# A nanobody against transcription elongation factor 1 homolog

Our target is transcription elongation factor 1 homolog from a protostome, possibly a single domain of it: MGRRRSKRKPPPKRKNIEPLETQFNCPFCNHERSCEVKMDRQRNTGRITCRVCLEDFQTAINYLSEAIDVYSDWIDACESANQ

Our starting binder is a nanobody of 119 residues: QVQLQESGGGLVQSGGSLRLSCAASRNISDFSFMGWYRQAPGNQRELVASIYRAGIIDYVDSVKGRFTISRDIAENTVYLQMNSLNPEDTAVYYCKGRRMSGSSISDYWGKGTQVTVSS

Structure prediction before any mutation:
Amino acid sequence: MGRRRSKRKPPPKRKNIEPLETQFNCPFCNHERSCEVKMDRQRNTGRITCRVCLEDFQTAINYLSEAIDVYSDWIDACESANQ
Amino acid sequence: QVQLQESGGGLVQSGGSLRLSCAASRNISDFSFMGWYRQAPGNQRELVASIYRAGIIDYVDSVKGRFTISRDIAENTVYLQMNSLNPEDTAVYYCKGRRMSGSSISDYWGKGTQVTVSS
Repeated sequence: MGRRRSKRKPPPKRKNIEPLETQFNCPFCNHERSCEVKMDRQRNTGRITCRVCLEDFQTAINYLSEAIDVYSDWIDACESANQ
Repeated sequence: QVQLQESGGGLVQSGGSLRLSCAASRNISDFSFMGWYRQAPGNQRELVASIYRAGIIDYVDSVKGRFTISRDIAENTVYLQMNSLNPEDTAVYYCKGRRMSGSSISDYWGKGTQVTVSS
């Protein structure tokens, strides 16, 4: 009598704990933790968007780049544009 | 060029209501946010209420429950409904819009509309 093979149920998904460095304060509307970074490593671009005021920024990234680097580039661009 | 024009101010008795309008010369969806500020004689201009592009709204504590900010995108107009007015609400009310182009910030202000609340 053969043993019936069953598909193993994956373990319960852990509660998502967001890293501190993936949500940032908006430099334009000042809402806390309103900005999120998306990294497109296939196109070597990072995009940050505020969910409150919908302002965004895009910058070039490389394989060493992290979300904080995209945010820092945005802050630098804002400082340069508003001197 | 962006222009903001306030209207709806006037004299009203304590406990009364007024509705302010701010007409914009361009699509108000282009602003990161728009808002109402007020300035009483001898005071600094202070924020009253803001409405952000995504529809989120903030109020200063002293007006919560009495004032309502809203917008009509089709009419390019932002409103401030002011209820239960008291003499401390007496001020010139200014409309503000913040717009971005690239990473450059541009702030636009209306000329203001006087609100006077008598006791």

The site spans three kinds of structure on the target. Loops supply Phe28, Cys29, His31, Arg51, Val52 and Cys53; strands supply Leu54, Glu55 and Phe57; and the helical part supplies Trp74, Ala77, Cys78, Ala81 and Asn82. The nanobody meets this surface with all three CDR loops. We number each chain sequentially, without an antibody numbering scheme.

Every structure and every effect on binding we discuss is a computational prediction, not a measurement. Each round alters the best design so far, which we call the reference, and its substitutions are carried forward only if the variant ranks higher.

## CDR3 and the helical patch

We begin with Ser103 to Val in the binder's CDR3, which the prediction places above the reference. Serine touches the target's Cys78, and its backbone forms a hydrogen bond with Asn82. Valine keeps both interactions and also reaches the target's Phe57 and Ala77. These are nonpolar neighbours, so a compact hydrocarbon side chain probably fills the space between them better than a small hydroxyl group does. Val103 joins the reference.

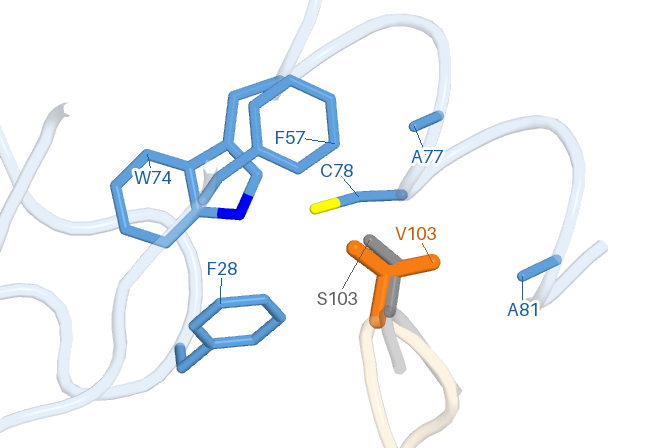
Binder Ser103 to Val, with the old side chain in gray, the new one in orange, and target residues including Phe57, Ala77 and Cys78 in blue. Dashes in these pictures mark polar contacts in a single prediction; the text counts only contacts that most of the models share.

Two positions along, we have Ile105 to Glu, and here predicted binding worsens sharply. Isoleucine lies against the target's Phe28 and Asn82, with a backbone hydrogen bond to the latter. With glutamate, the model finds no reliable way to seat the nanobody. A likely reason is that a carboxylate, which favors water, makes a poor partner for the face of a phenylalanine ring. We keep Ile105.

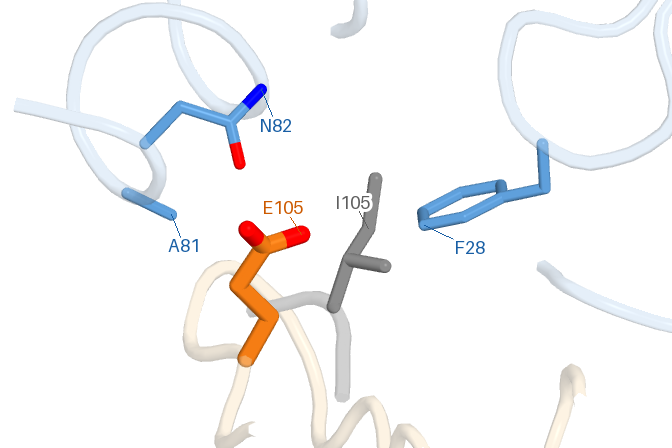
Binder Ile105 to Glu, beside the target's Phe28, Ala81 and Asn82.

## CDR2 against the target's loops, with CDR3 alongside

Round three moves to CDR2 with Tyr52 to Leu, which underperforms the reference by a wide computed margin. The binder's tyrosine spans three target residues, Cys29, His31 and Val52, whereas the leucine variant has no convincing bound arrangement. Leucine is hydrophobic, but it is shorter and has neither a flat ring nor a hydroxyl. That suggests nonpolar character alone is not enough here.

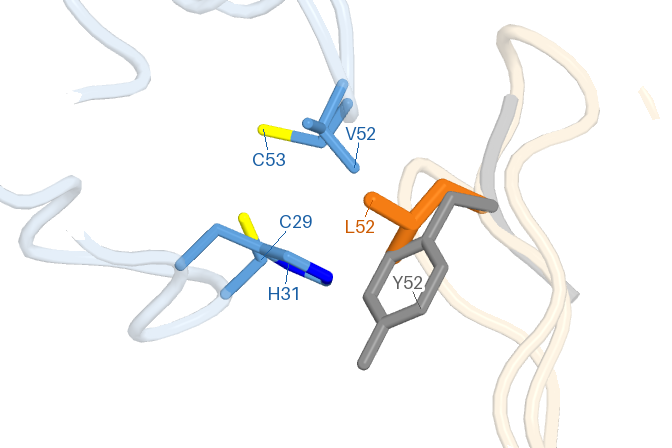
Binder Tyr52 to Leu, superimposed on the earlier design's pose near the target's Cys29, His31, Val52 and Cys53.

The next round combines Tyr52 to Leu with Val103 to Ser, and our model suggests that the pair severely hinders recognition of the target. The complex is again too uncertain to read. The variant gives up both the ring that meets the target's loops and the valine that reaches its Phe57 and Ala77. Since Leu52 does this much harm by itself, we learn little more about position 103.

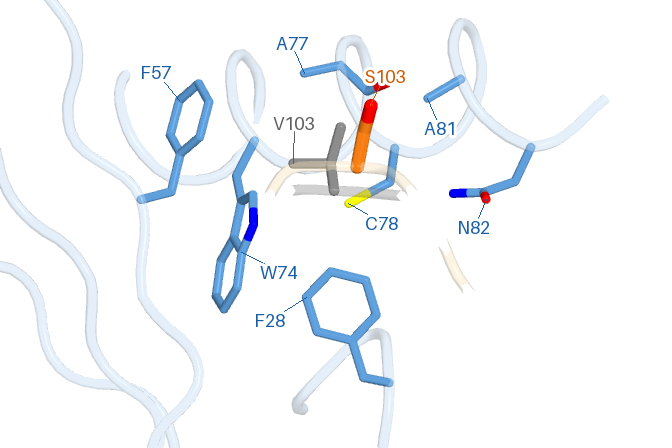
The binder's Val103 to Ser substitution, overlaid on the earlier design's pose among the target's Phe57, Ala77, Cys78 and Asn82.

Now take Ala54 to Ser in CDR2 together with Ser104 to Arg in CDR3. Modelled with the target, this variant appears to be a stronger binder. The binder's Ala54 touches the target's Val52 and Leu54 and makes a backbone-to-backbone hydrogen bond with Val52. Serine preserves all this and adds a second hydrogen bond to the Val52 backbone, at little cost in size.

Meanwhile, the binder's Ser104 only grazes the target's Ala81 and Asn82 in the reference, while arginine forms a hydrogen bond with the Ala81 backbone. The binder's Tyr52 also gains contact with the target's Cys53. Either new hydrogen bond could help, and we cannot divide the credit. Both substitutions enter the reference.

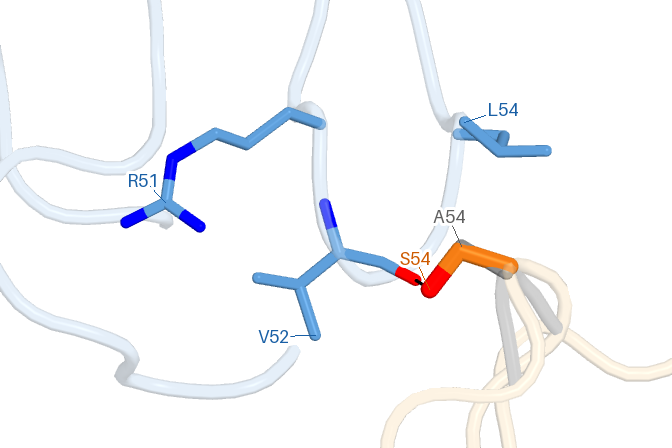
The binder's Ala54 to Ser substitution, next to the target's Arg51, Val52 and Leu54.

## CDR1 at Glu55 and CDR3 at Phe57

In CDR1 we pair Ser32 to Thr with Phe33 to Leu, and the calculation puts the result far below the reference. The binder's Ser32 touches the target's Glu55 and forms a hydrogen bond with it. Threonine does the same and also touches the target's Cys53. Leu33, like the phenylalanine it replaces, rests against the target's Cys29. Farther away, the binder's Arg104 loses its bond to the target's Ala81. These modest differences do not explain so large a drop, and we cannot assign it to either substitution.

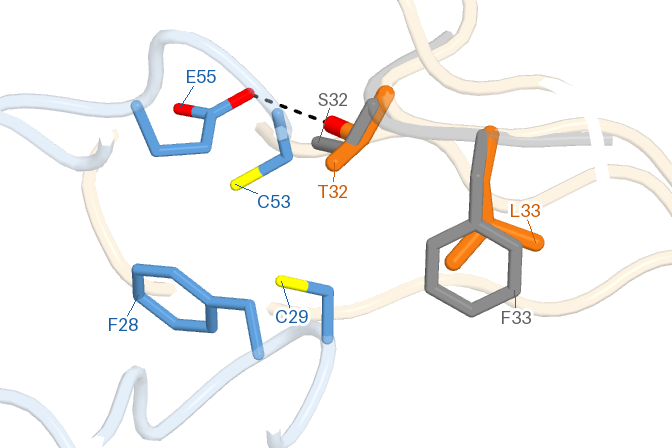
Binder Ser32 to Thr and Phe33 to Leu, facing the target's Phe28, Cys29, Cys53 and Glu55.

Back in CDR3, the substitution is Val103 to Tyr, and binding is expected to worsen. Tyrosine retains valine's contacts with the target's Phe57 and Ala77 and the backbone bond to Asn82, but loses Cys78. The binder's Tyr52 also loses touch with the target's Cys53. Perhaps the ring is too large to settle where valine does and shifts the fit slightly.

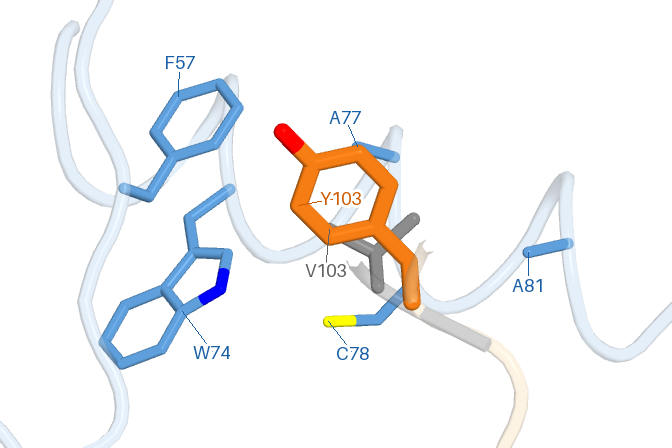
Binder Val103 to Tyr, with the target's Phe57, Trp74, Ala77, Cys78 and Ala81.

Round eight is Ser32 to Gln, whose predicted standing is far behind the reference. In place of serine's close hydrogen bond with the target's Glu55, we get no dependable model of the complex. Glutamine can also donate hydrogen bonds, but from the end of a much longer side chain. The inference is that size and reach matter at this position, as well as polarity.

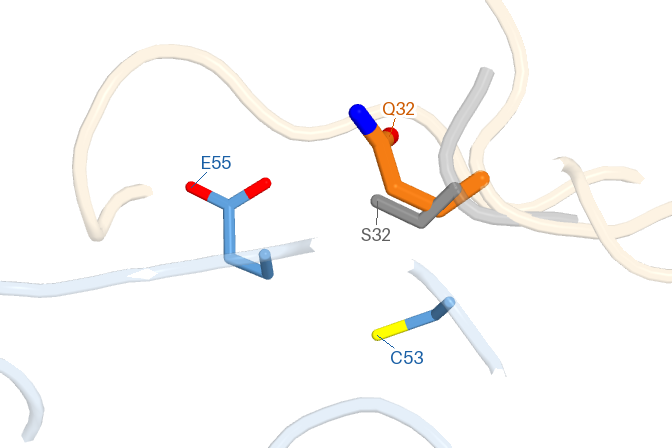
Binder Ser32 to Gln, near the target's Cys53 and Glu55.

Next come Ser32 to Phe and Val103 to Thr, which together are predicted to hinder recognition greatly. No trustworthy binding geometry emerges. Phenylalanine adds bulk and removes the hydroxyl that can bond to the target's Glu55. Threonine keeps valine's shape but brings a polar group to a position that faces the target's Phe57, Ala77 and Cys78. Both are plausible liabilities, and this round does not separate them.

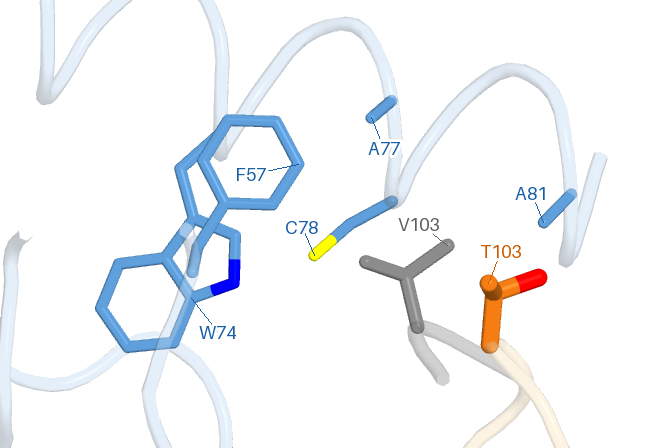
The binder's Val103 to Thr substitution, placed on the earlier design's pose beside the target's Phe57, Ala77 and Cys78.

## Side chains along CDR2 and CDR3

The Tyr52 to Asp variant, as modelled, looks like a much weaker binder. The reference tyrosine covers the target's Cys29, His31, Val52 and Cys53, and with aspartate the model cannot settle on a placement. A short, charged side chain offers little to this largely nonpolar surface. Since uncharged leucine also fares badly, the missing ring may matter more than the added charge.

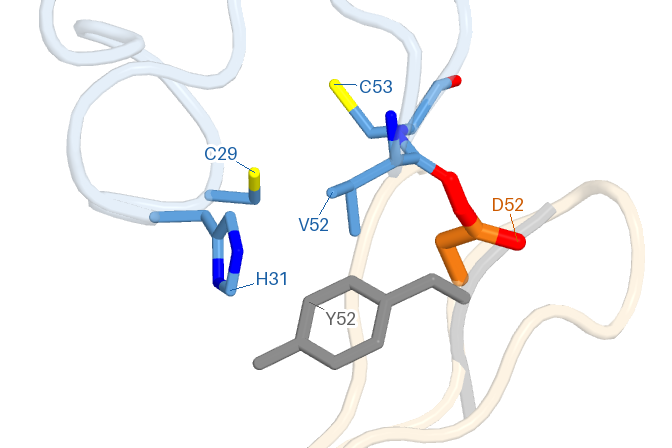
Binder Tyr52 to Asp, by the target's Cys29, His31, Val52 and Cys53.

For Val103 to Arg, the prediction falls far below the reference. Arginine still meets the target's Phe57 and Ala77 and keeps the backbone bond to Asn82. It loses the target's Cys78, and the binder's Tyr52 loses the target's Cys53. That is the same pattern we see with Tyr103, so the contacts do not explain the steeper decline. Placing a charge in nonpolar surroundings may be the extra cost.

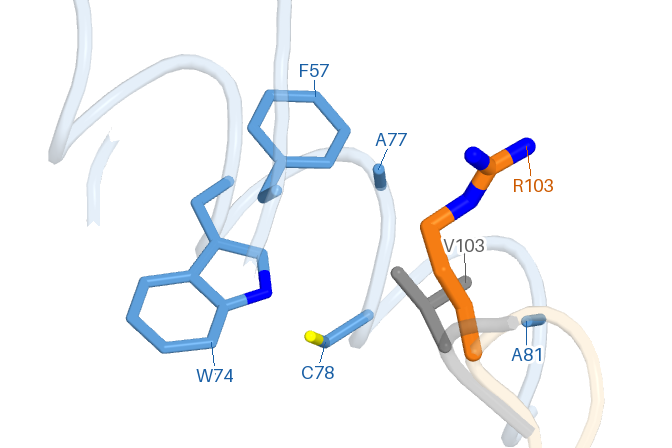
Binder Val103 to Arg, among the target's Phe57, Trp74, Ala77, Cys78 and Ala81.

We turn to Ser54 to Ile, for which computed binding deteriorates sharply. The binder's serine sits against the target's Val52 and Leu54, held to the Val52 backbone by two hydrogen bonds. Isoleucine might seem suited to those hydrophobic neighbours, yet it gives no credible complex. Both alanine and serine are accommodated here, so the likeliest problem is bulk where the two backbones approach closely.

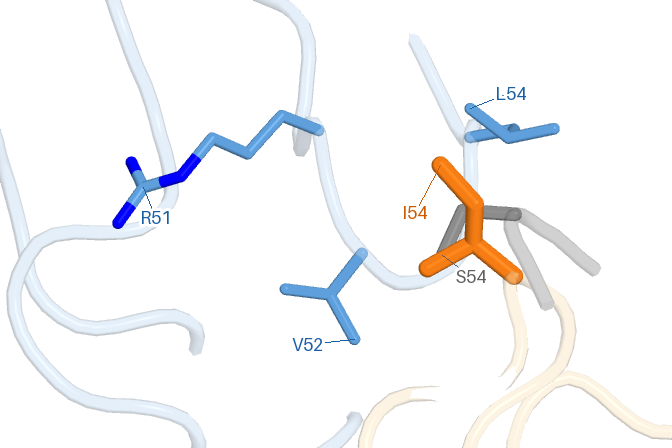
Binder Ser54 to Ile, alongside the target's Arg51, Val52 and Leu54.

Round thirteen exchanges two neighbours, Tyr52 to Arg and Arg53 to Tyr, and is predicted to trail the reference badly. The bound arrangement becomes uncertain. In the reference, the binder's Arg53 forms a salt bridge with the target's Glu55, makes a hydrogen bond to its Cys53 backbone, and lies along its Cys53 and Leu54. Tyrosine cannot form that salt bridge. But the swap also removes the ring from the binder's position 52, which could account for the result by itself.

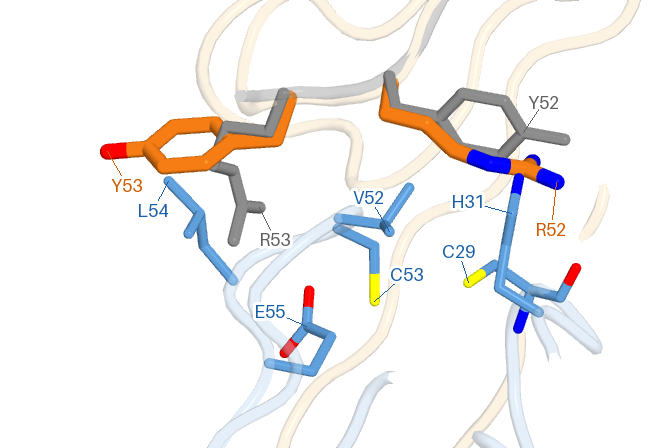
Binder Tyr52 to Arg and Arg53 to Tyr, laid over the earlier design's pose near the target's Cys29, His31, Val52, Cys53, Leu54 and Glu55.

With Tyr52 to Val, our model again suggests greatly impaired recognition. Tyrosine's broad contact with the target's Cys29, His31, Val52 and Cys53 gives way to a complex that cannot be placed with any assurance. Valine is smaller even than leucine. Every replacement we have seen here lacks an aromatic ring, consistent with a need for a broad, flat side chain.

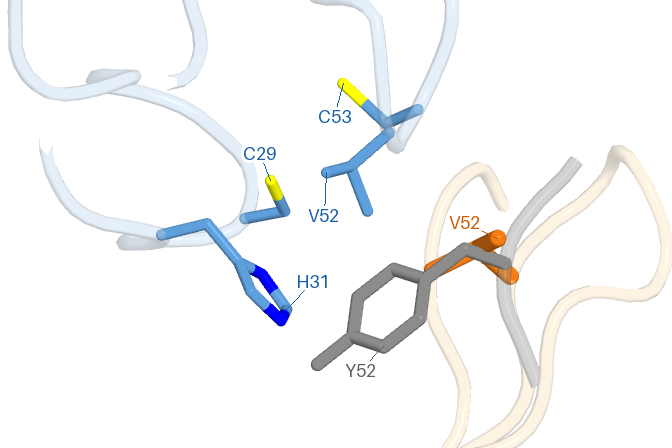
Binder Tyr52 to Val, opposite the target's Cys29, His31, Val52 and Cys53.

Farther along CDR2, the Asp58 to Tyr variant appears in the model to be a weaker binder. Aspartate forms a hydrogen bond with the target's His31, while tyrosine makes no consistent contact with the target. A short carboxylate seems well placed to meet the histidine, and the larger ring apparently offers nothing in exchange. Asp58 stays.

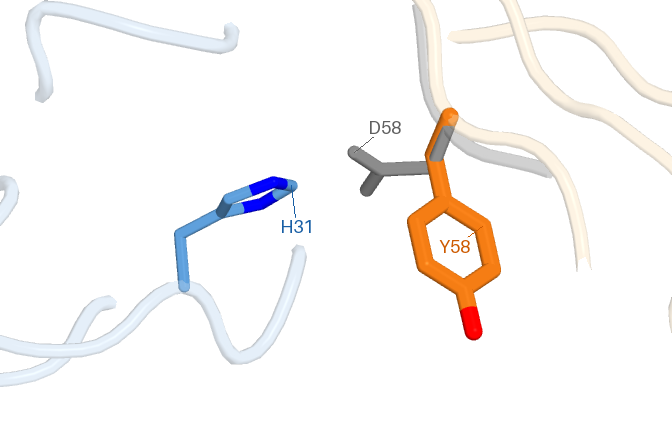
Binder Asp58 to Tyr, with the target's His31.

In CDR3, the calculation places Met100 to Ile above the reference. Both side chains rest against the target's Phe28 and Glu55, so the contacts alone do not explain the gain. Isoleucine is branched and less flexible than methionine, and it may present a similar nonpolar surface while giving up less freedom on binding. Ile100 is carried forward.

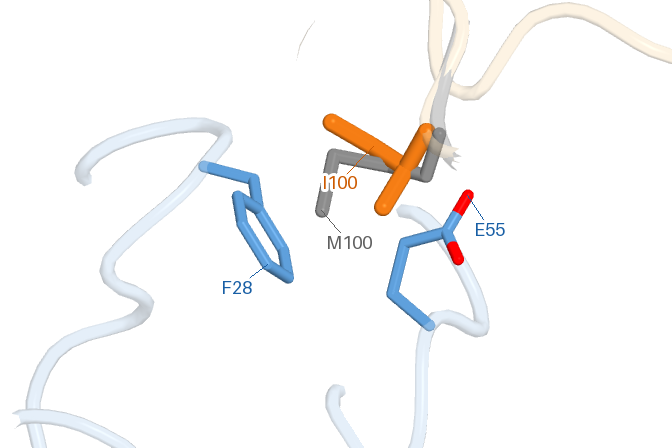
Binder Met100 to Ile, near the target's Phe28 and Glu55.

## The assembled interface

The best design overall carries Ala54 to Ser, Met100 to Ile, Ser103 to Val and Ser104 to Arg. It is predicted to bind far better than the starting nanobody, and the model is confident about its interface.

Here is its sequence: QVQLQESGGGLVQSGGSLRLSCAASRNISDFSFMGWYRQAPGNQRELVASIYRSGIIDYVDSVKGRFTISRDIAENTVYLQMNSLNPEDTAVYYCKGRRISGVRISDYWGKGTQVTVSS

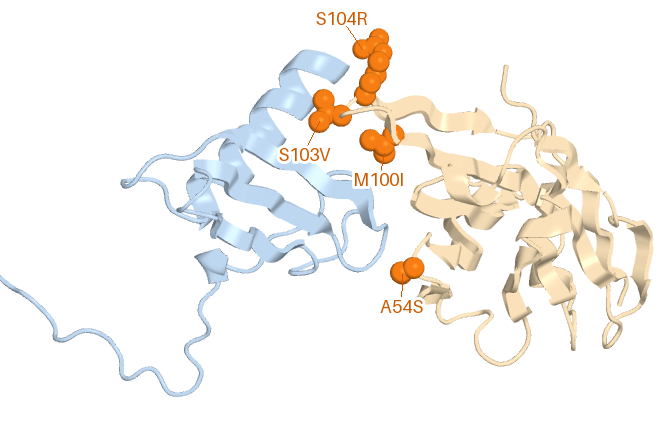
The whole final complex, with the target in pale blue, the binder in pale orange, and side chains that differ from the start as orange spheres.

So what does this target want? In CDR3, the predictions favor branched, nonpolar side chains: Ile100 and Ile105 against the target's Phe28, and Val103 against its Phe57, Ala77 and Cys78. They disfavor charge at binder positions 103 and 105, and a large ring at 103. The binder's Arg104 is less clearly useful, since it arrives with Ser54 and its hydrogen bond does not appear in the final interface.

In CDR2, they favor the aromatic Tyr52 across the target's loops, a small residue such as Ser54 beside the backbone of the target's Val52, and Asp58 opposite the target's His31. In CDR1, they favor the small, polar Ser32 at the target's Glu55.

Other binder residues contribute in the model but are never varied alone: Phe33 at the target's Cys29, Arg53 at its Glu55, Ile56 at its Val52, and Arg98 at its Phe28 backbone. Around that framework of contacts, the predictions favor a close fit of size and shape, and they warn against removing the ring at binder position 52 or adding bulk at binder positions 32 and 54.